The binder covers a surface of the Acidaminococcus NAD(+) diphosphatase where strands bearing aromatic and sulfur-containing side chains meet several loops, with charged residues on nearby helices. It is an 80-residue helical minibinder that makes contact through its second and third helices and the loop between them. All structures and binding outcomes are computational estimates, and none has been measured.

Target sequence: MHFEYCPTCGSHLQPKPAGDEGPVPFCPVCQRYWFDFFYSCIIILLCNEQDEVVLCKQPHLSQEYESITSGFIMPGETAEETAHREVREELGLTLDRMIPEGTYWFSKGQMLMHGFLGFVRKQPFRLSQEVTSAHWVPILDLPQTAYPETPENVIYPLWRKLLAMKGLEEPKKRK

Starting binder: SDVDDLFDRFEHLAERLIQSGKTSFPKKDVRELKSLYRQVKKLLKEDNDPDNFFNNIFIYKRLKRIVKKNKQIERILKNV

Computed backbone of the complex, before any changes:
Amino acid sequence: MHFEYCPTCGSHLQPKPAGDEGPVPFCPVCQRYWFDFFYSCIIILLCNEQDEVVLCKQPHLSQEYESITSGFIMPGETAEETAHREVREELGLTLDRMIPEGTYWFSKGQMLMHGFLGFVRKQPFRLSQEVTSAHWVPILDLPQTAYPETPENVIYPLWRKLLAMKGLEEPKKRK
Amino acid sequence: SDVDDLFDRFEHLAERLIQSGKTSFPKKDVRELKSLYRQVKKLLKEDNDPDNFFNNIFIYKRLKRIVKKNKQIERILKNV
């Protein structure tokens, strides 16, 4: 993401070379560079000992489809710390183990998403106000109600990594 | 997109009110803040396009984060 006006003084920013970098937005009043930025996020697919995954819905979002746990990495947190915090805050679950499964760029939101598989014992949810419903579904049933697959939908790369780990085959198309 | 434009307007207004340092805001600004907040939530809820879902999830998370920055804004928007 890109600044047009100085966040401190409101002056129109002007391009200025920054070392070996090309032009960066620069405030001539504050004598400060305003480098481009993006959001850093986590997304985690949770699996229990009965080979079920968590799908959930949030208030004020589409109720036609379900998603998995995601959230912003806060200043001072690692991605792993964020994943533990989001799972505990939104679902009331404590992870036994998690596996990092790469990073994914989401272009519309300018987000770097850190993907995880998370493993928990099956237990009751304690939902925050951020989650209207959550439930366990068999791993193979995920595509029935989750947001449909698109090129940048991180749910499906994570789901396929979980299938591979479990030695499960992707279901044959029903459509 | 319409939701991105409405969110940008909401963000701009909310940040201006937060920066003011005041505990009471003009009626006109309160009314506009509520209207923008309501419109953003409506567009998010109505949008079932799979290509937008991550953007919409994180617009909502950004929306909530802005609201939590200021107790008066949080109070104003509590039941909106």

Mutations always refer to the binder, and each variant is built on and compared with the current lead, initially the starting design.

R62Y and R65Y replace two helix 3 arginines that lie against target F72, with R62 also hydrogen bonding to target Y39. Under these mutations, predicted affinity goes down. Y62 keeps both aromatic neighbours but loses the hydrogen bond, which may explain the decline, while Y65 moves to target M74.

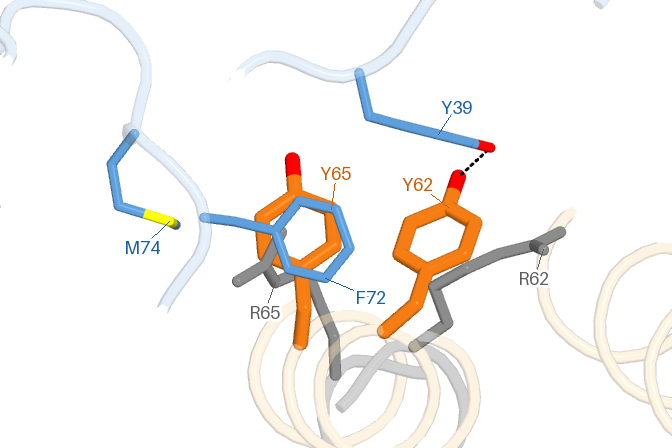
R62Y and R65Y near target Y39, F72 and M74, with old side chains gray, new ones orange and target residues blue. Throughout, dashed lines are the polar contacts of just the one model drawn; the description keeps to bonds found in a majority of the models.

L44M changes a helix 2 contact with target L61, and N55L a helix 3 contact with target F106 and K108. This variant has higher predicted affinity and becomes the current lead. M44 stays on target L61, L55 rests on target F106, and binder K61 gains a salt bridge to target E130. Leucine plausibly suits the aromatic ring better than a polar amide, although neither mutation is tested alone.

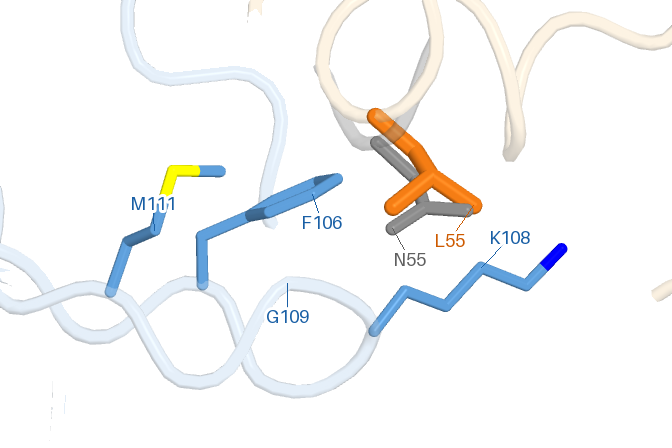
N55L near target F106, K108 and M111.

R9E reverses a charge on helix 1, at a position with no persistent target contact. The modelled grip stays about the same, and the mutation is not retained. E9 also makes no lasting contact, consistent with a site outside the interface.

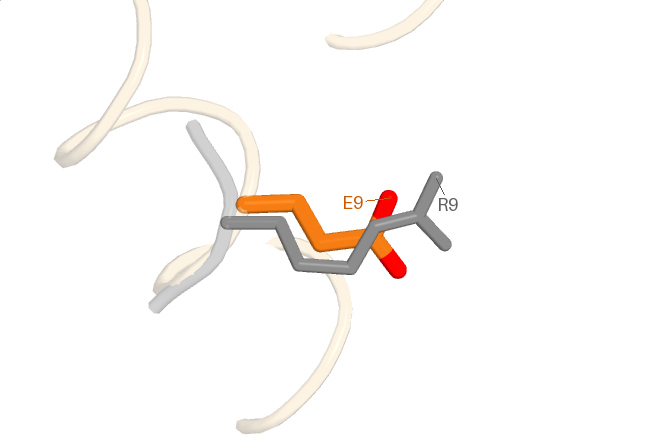
R9E, with no target residue close enough to be drawn.

D51S alters a helix 3 contact with target K108, while F58L replaces a ring on the same helix seated among target C41, S70, G71, F72, M111 and M113. The variant is predicted to lower affinity. S51 hydrogen bonds to target K108, but L58 reaches only target C41, F72 and M111, suggesting that it underfills the pocket.

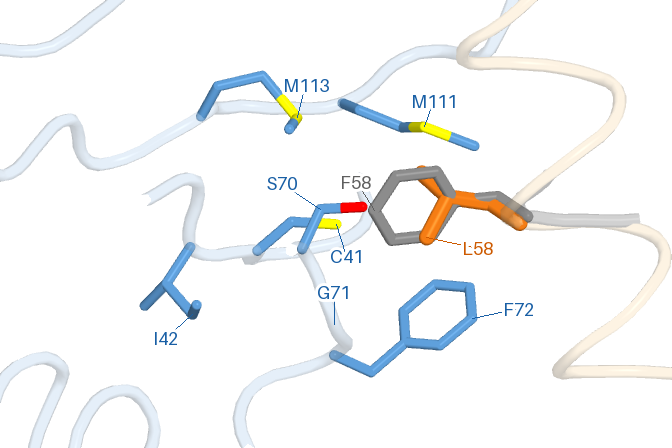
F58L among target C41, S70, G71, F72, M111 and M113.

M44A shortens the side chain against target L61, and F58T puts a small polar residue in place of the pocket ring. Carrying both, the modelled complex appears far less stable than the current lead. No reliable binding pose emerges, so new contacts cannot be assigned. Removing hydrophobic bulk at two sites is a likely cause.

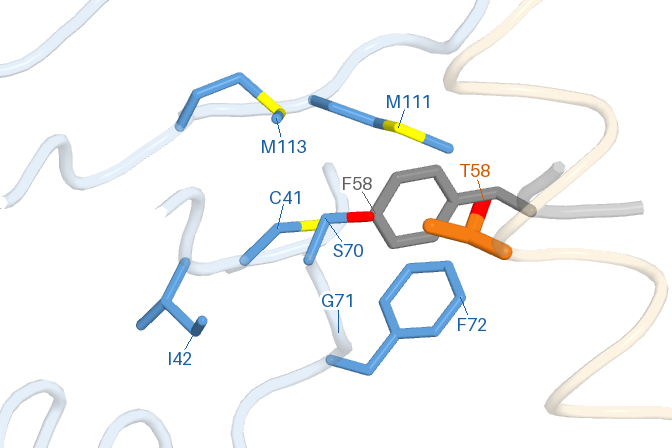
F58T near target C41, F72, M111 and M113.

F58A removes the same ring, and K64E reverses a helix 3 charge paired with target E130. Predicted affinity falls. A58 touches only target M111, and binder E64 has no stable partner. A largely vacant pocket and repulsion between glutamates may both contribute.

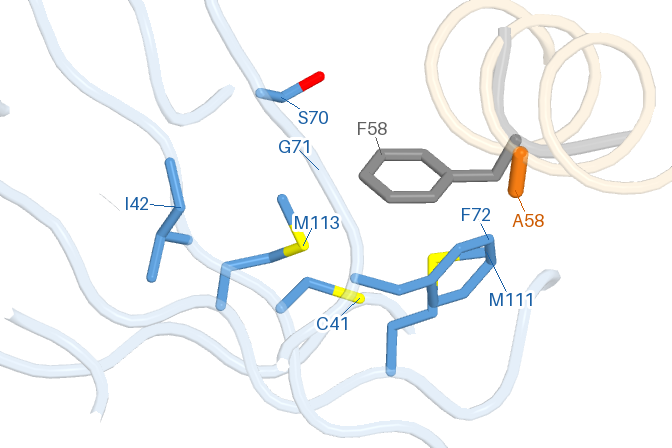
F58A near target C41, F72, M111 and M113.

N48D changes a loop residue that hydrogen bonds to target S62, and F53W enlarges a helix 3 ring touching target Y65, Y147 and P148. Computed affinity is lower than that of the current lead. D48 loses its contact, perhaps repelled by target E64. W53 keeps target Y147 but otherwise shifts to target S67, N153 and I155.

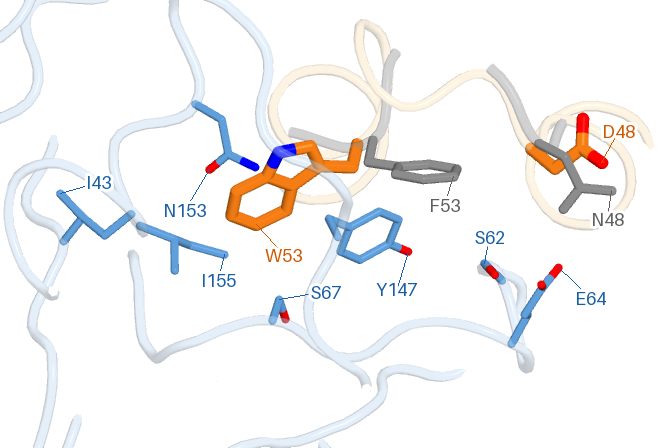
F53W and N48D near target S62, E64, Y147 and N153.

K61M replaces a helix 3 lysine that lies along target G71 and F72, hydrogen bonds to the target S70 backbone and pairs with target E90 and E130. R62H changes the neighbour bonded to target Y39. Together they loosen the predicted grip. Both new residues still pack against the target, but the hydrogen bonds and salt bridges disappear, suggesting that packing alone is insufficient here.

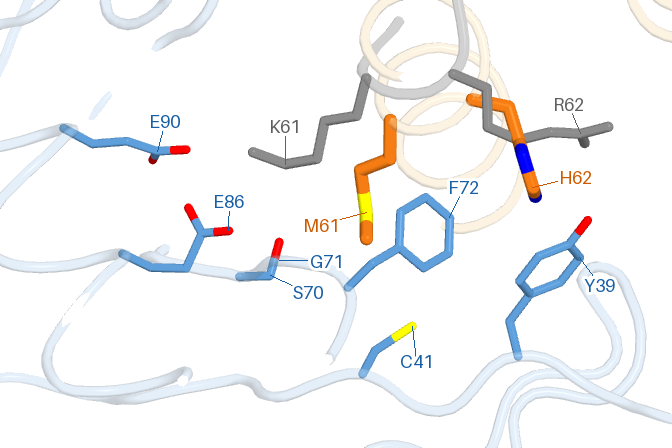
K61M and R62H near target Y39, S70, F72 and E90.

P50F replaces a proline early in helix 3 that touches target P148, and K61H shortens the lysine paired with target E90 and E130. The variant is classed as affinity-lowering in the model. The binder shifts, with F50 meeting target F106, Y147, N153 and I155, H61 only grazing target E130, and M44 leaving target L61. The new aromatic contacts apparently fail to offset those lost.

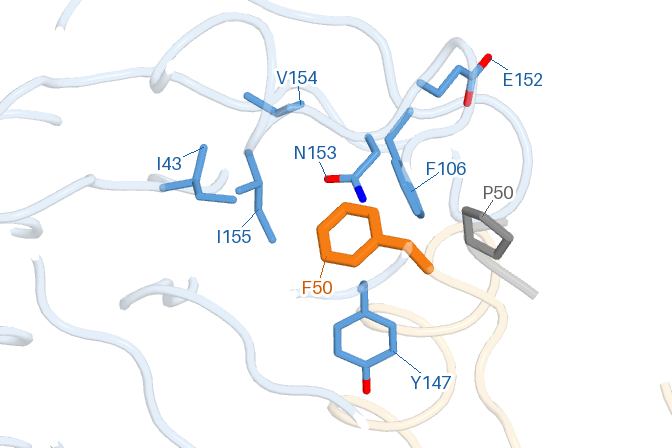
P50F near target F106, Y147, N153 and I155, with the old binder laid onto the new pose.

F53E puts a charge in place of the ring beside target Y65, Y147 and P148, and F58M makes the pocket residue flexible. The predicted complex appears less stable. E53 keeps target Y147 and hydrogen bonds to target N153, while M58 retains the pocket contacts except target M113. Reduced nonpolar coverage at both sites may be responsible.

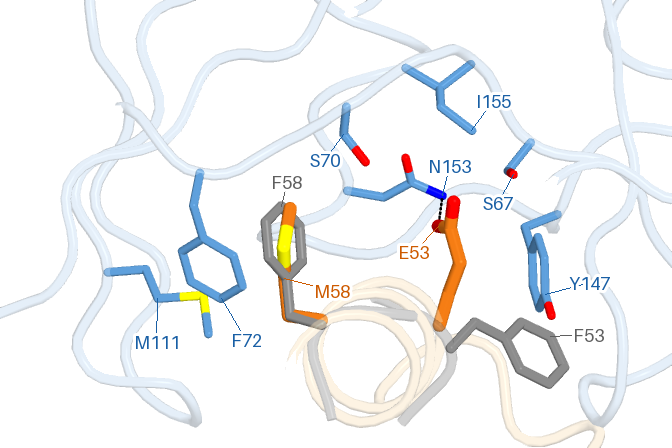
F58M and F53E near target F72, M111, Y147 and N153.

M44H changes the contact with target L61, and Y60L replaces a helix 3 ring lying on target P59 and H60. Predicted affinity drops sharply. H44 scarcely reaches the target, L60 contacts only target L61, and binder K41 and K45 lose their interactions with target H60. The hold on this target loop probably depends on several residues together.

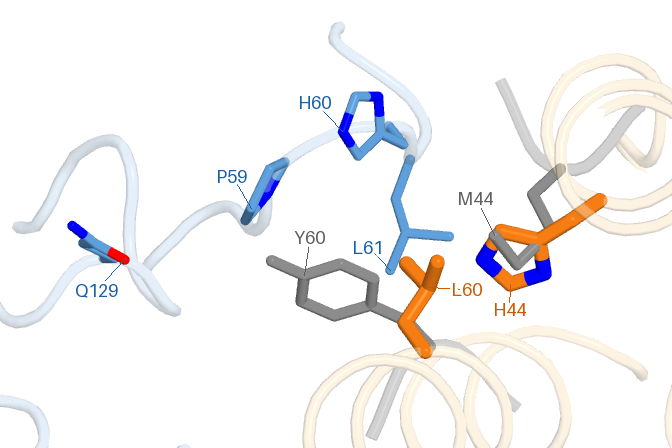
Y60L and M44H near target P59, H60 and L61.

D49E lengthens a loop residue that just brushes target K108, and R62V shortens the arginine on target Y39 and F72. Computed affinity is much lower. Neither new residue maintains a contact. Since position 49 had little to lose, the likelier cause is valine, which gives up even the packing that tyrosine and histidine preserved.

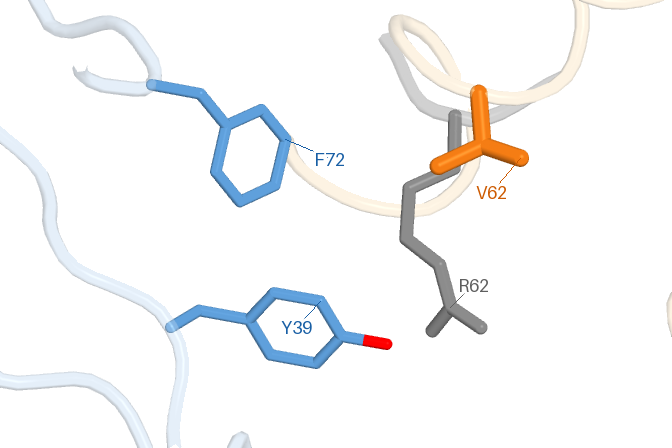
R62V near target Y39 and F72.

K45N changes a helix 2 residue that rests on target H60 and shares a backbone hydrogen bond with it. The predicted grip tightens, and this variant becomes the current lead. N45 keeps that bond and adds another to the target L61 backbone, a plausible source of the gain. Binder K64 loses its salt bridge to target E130, which therefore seems dispensable.

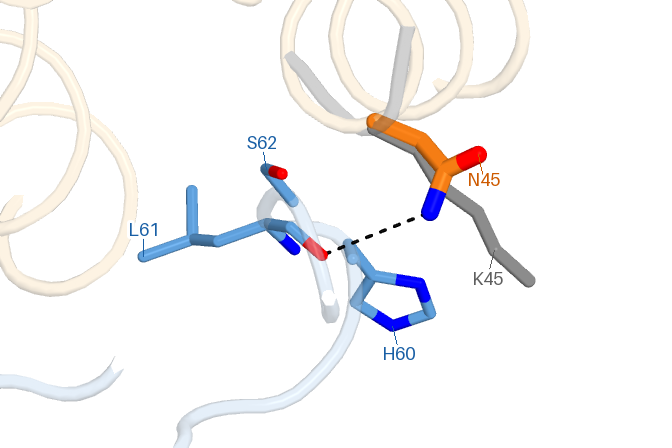
K45N near target H60, L61 and S62.

F53L and F54Q replace adjacent helix 3 rings, the first now touching target Y147 and the second target I43, F106, N153 and I155. The pair is predicted to enhance affinity and is carried forward. L53 contacts target Y65 and Y147, Q54 hydrogen bonds to target S70 while staying against target F106, and binder N48 gains a hydrogen bond to target E64. These polar interactions may outweigh the lost packing, though the two mutations cannot be separated.

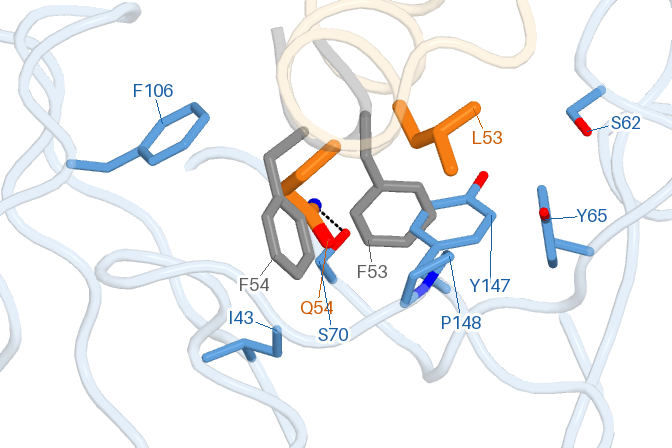
F54Q and F53L near target Y65, S70, F106 and Y147.

F58M and K61H replace the pocket ring and the lysine paired with target E90 and E130. With both, the modelled complex appears less stable than the current lead. M58 gains target F106 but loses target S70 and G71, and H61 bonds to target S70 without forming salt bridges. Binder Q54 and R62 also lose their hydrogen bonds, suggesting a wider disturbance of the polar contacts.

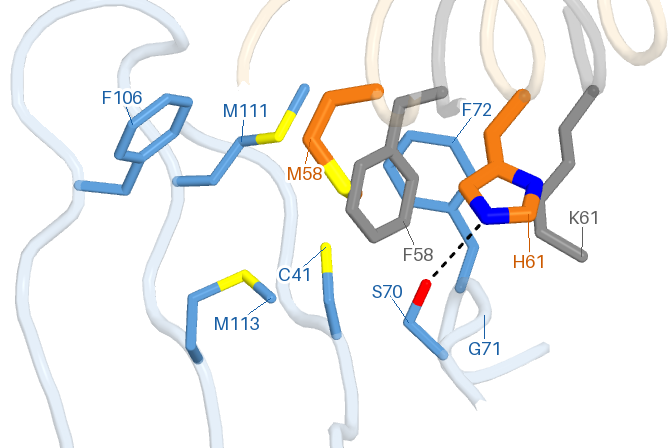
F58M and K61H near target S70, G71, F72 and M111.

K41Y changes a helix 2 contact with target H60, and L53S shrinks the residue against target Y65 and Y147. Predicted affinity goes down steeply. Y41 stays on target H60, but S53 loses target Y65, and the hydrogen bonds from binder N48 to target E64 and binder Q54 to target S70 vanish. Leucine may help hold these neighbours in position.

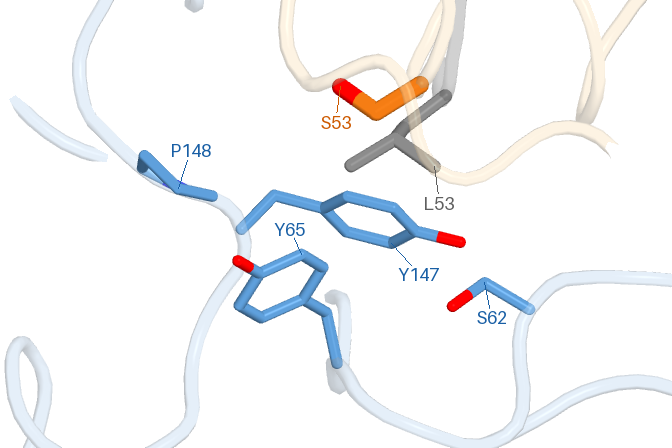
L53S near target S62, Y65, Y147 and P148.

The best design overall carries L44M, K45N, F53L, F54Q and N55L. It is predicted to bind far better than the starting design, with a confidently modelled interface.

Final binder: SDVDDLFDRFEHLAERLIQSGKTSFPKKDVRELKSLYRQVKKLMNEDNDPDNLQLNIFIYKRLKRIVKKNKQIERILKNV

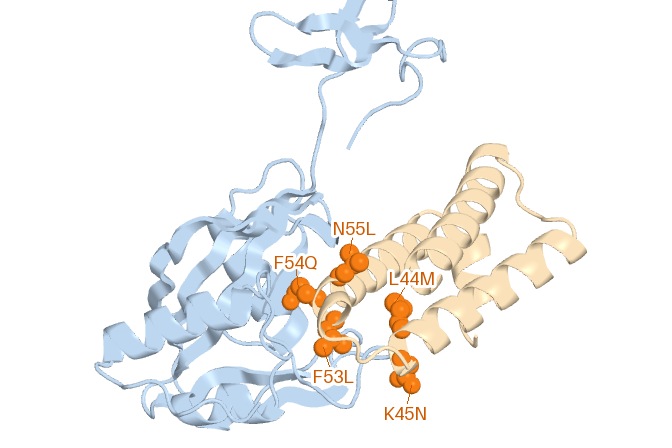
The final complex, with the target pale blue, the binder pale orange and side chains that differ from the start as orange spheres.

The predictions favor a binder that fills the pocket around target C41, F72, M111 and M113 with phenylalanine at position 58. Beside it, they favor long, basic side chains: K61 to reach target E90, E130 and the S70 backbone, and R62 to bond to target Y39. The target loop from P59 to E64 is best served by nonpolar M44 and aromatic Y60, together with the hydrogen-bonding amides of N45 and N48. Leucines at binder positions 53 and 55 cover target Y65, Y147 and F106, while Q54 between them bonds to target S70.

The predictions disfavor non-aromatic replacements for binder F58, loss of the positive charge at 61 or 62, alanine or histidine at 44, an acid at 48, and bulky, acidic or very small residues at 53. Each of these was tested alongside another mutation, so the individual assignments remain inferences.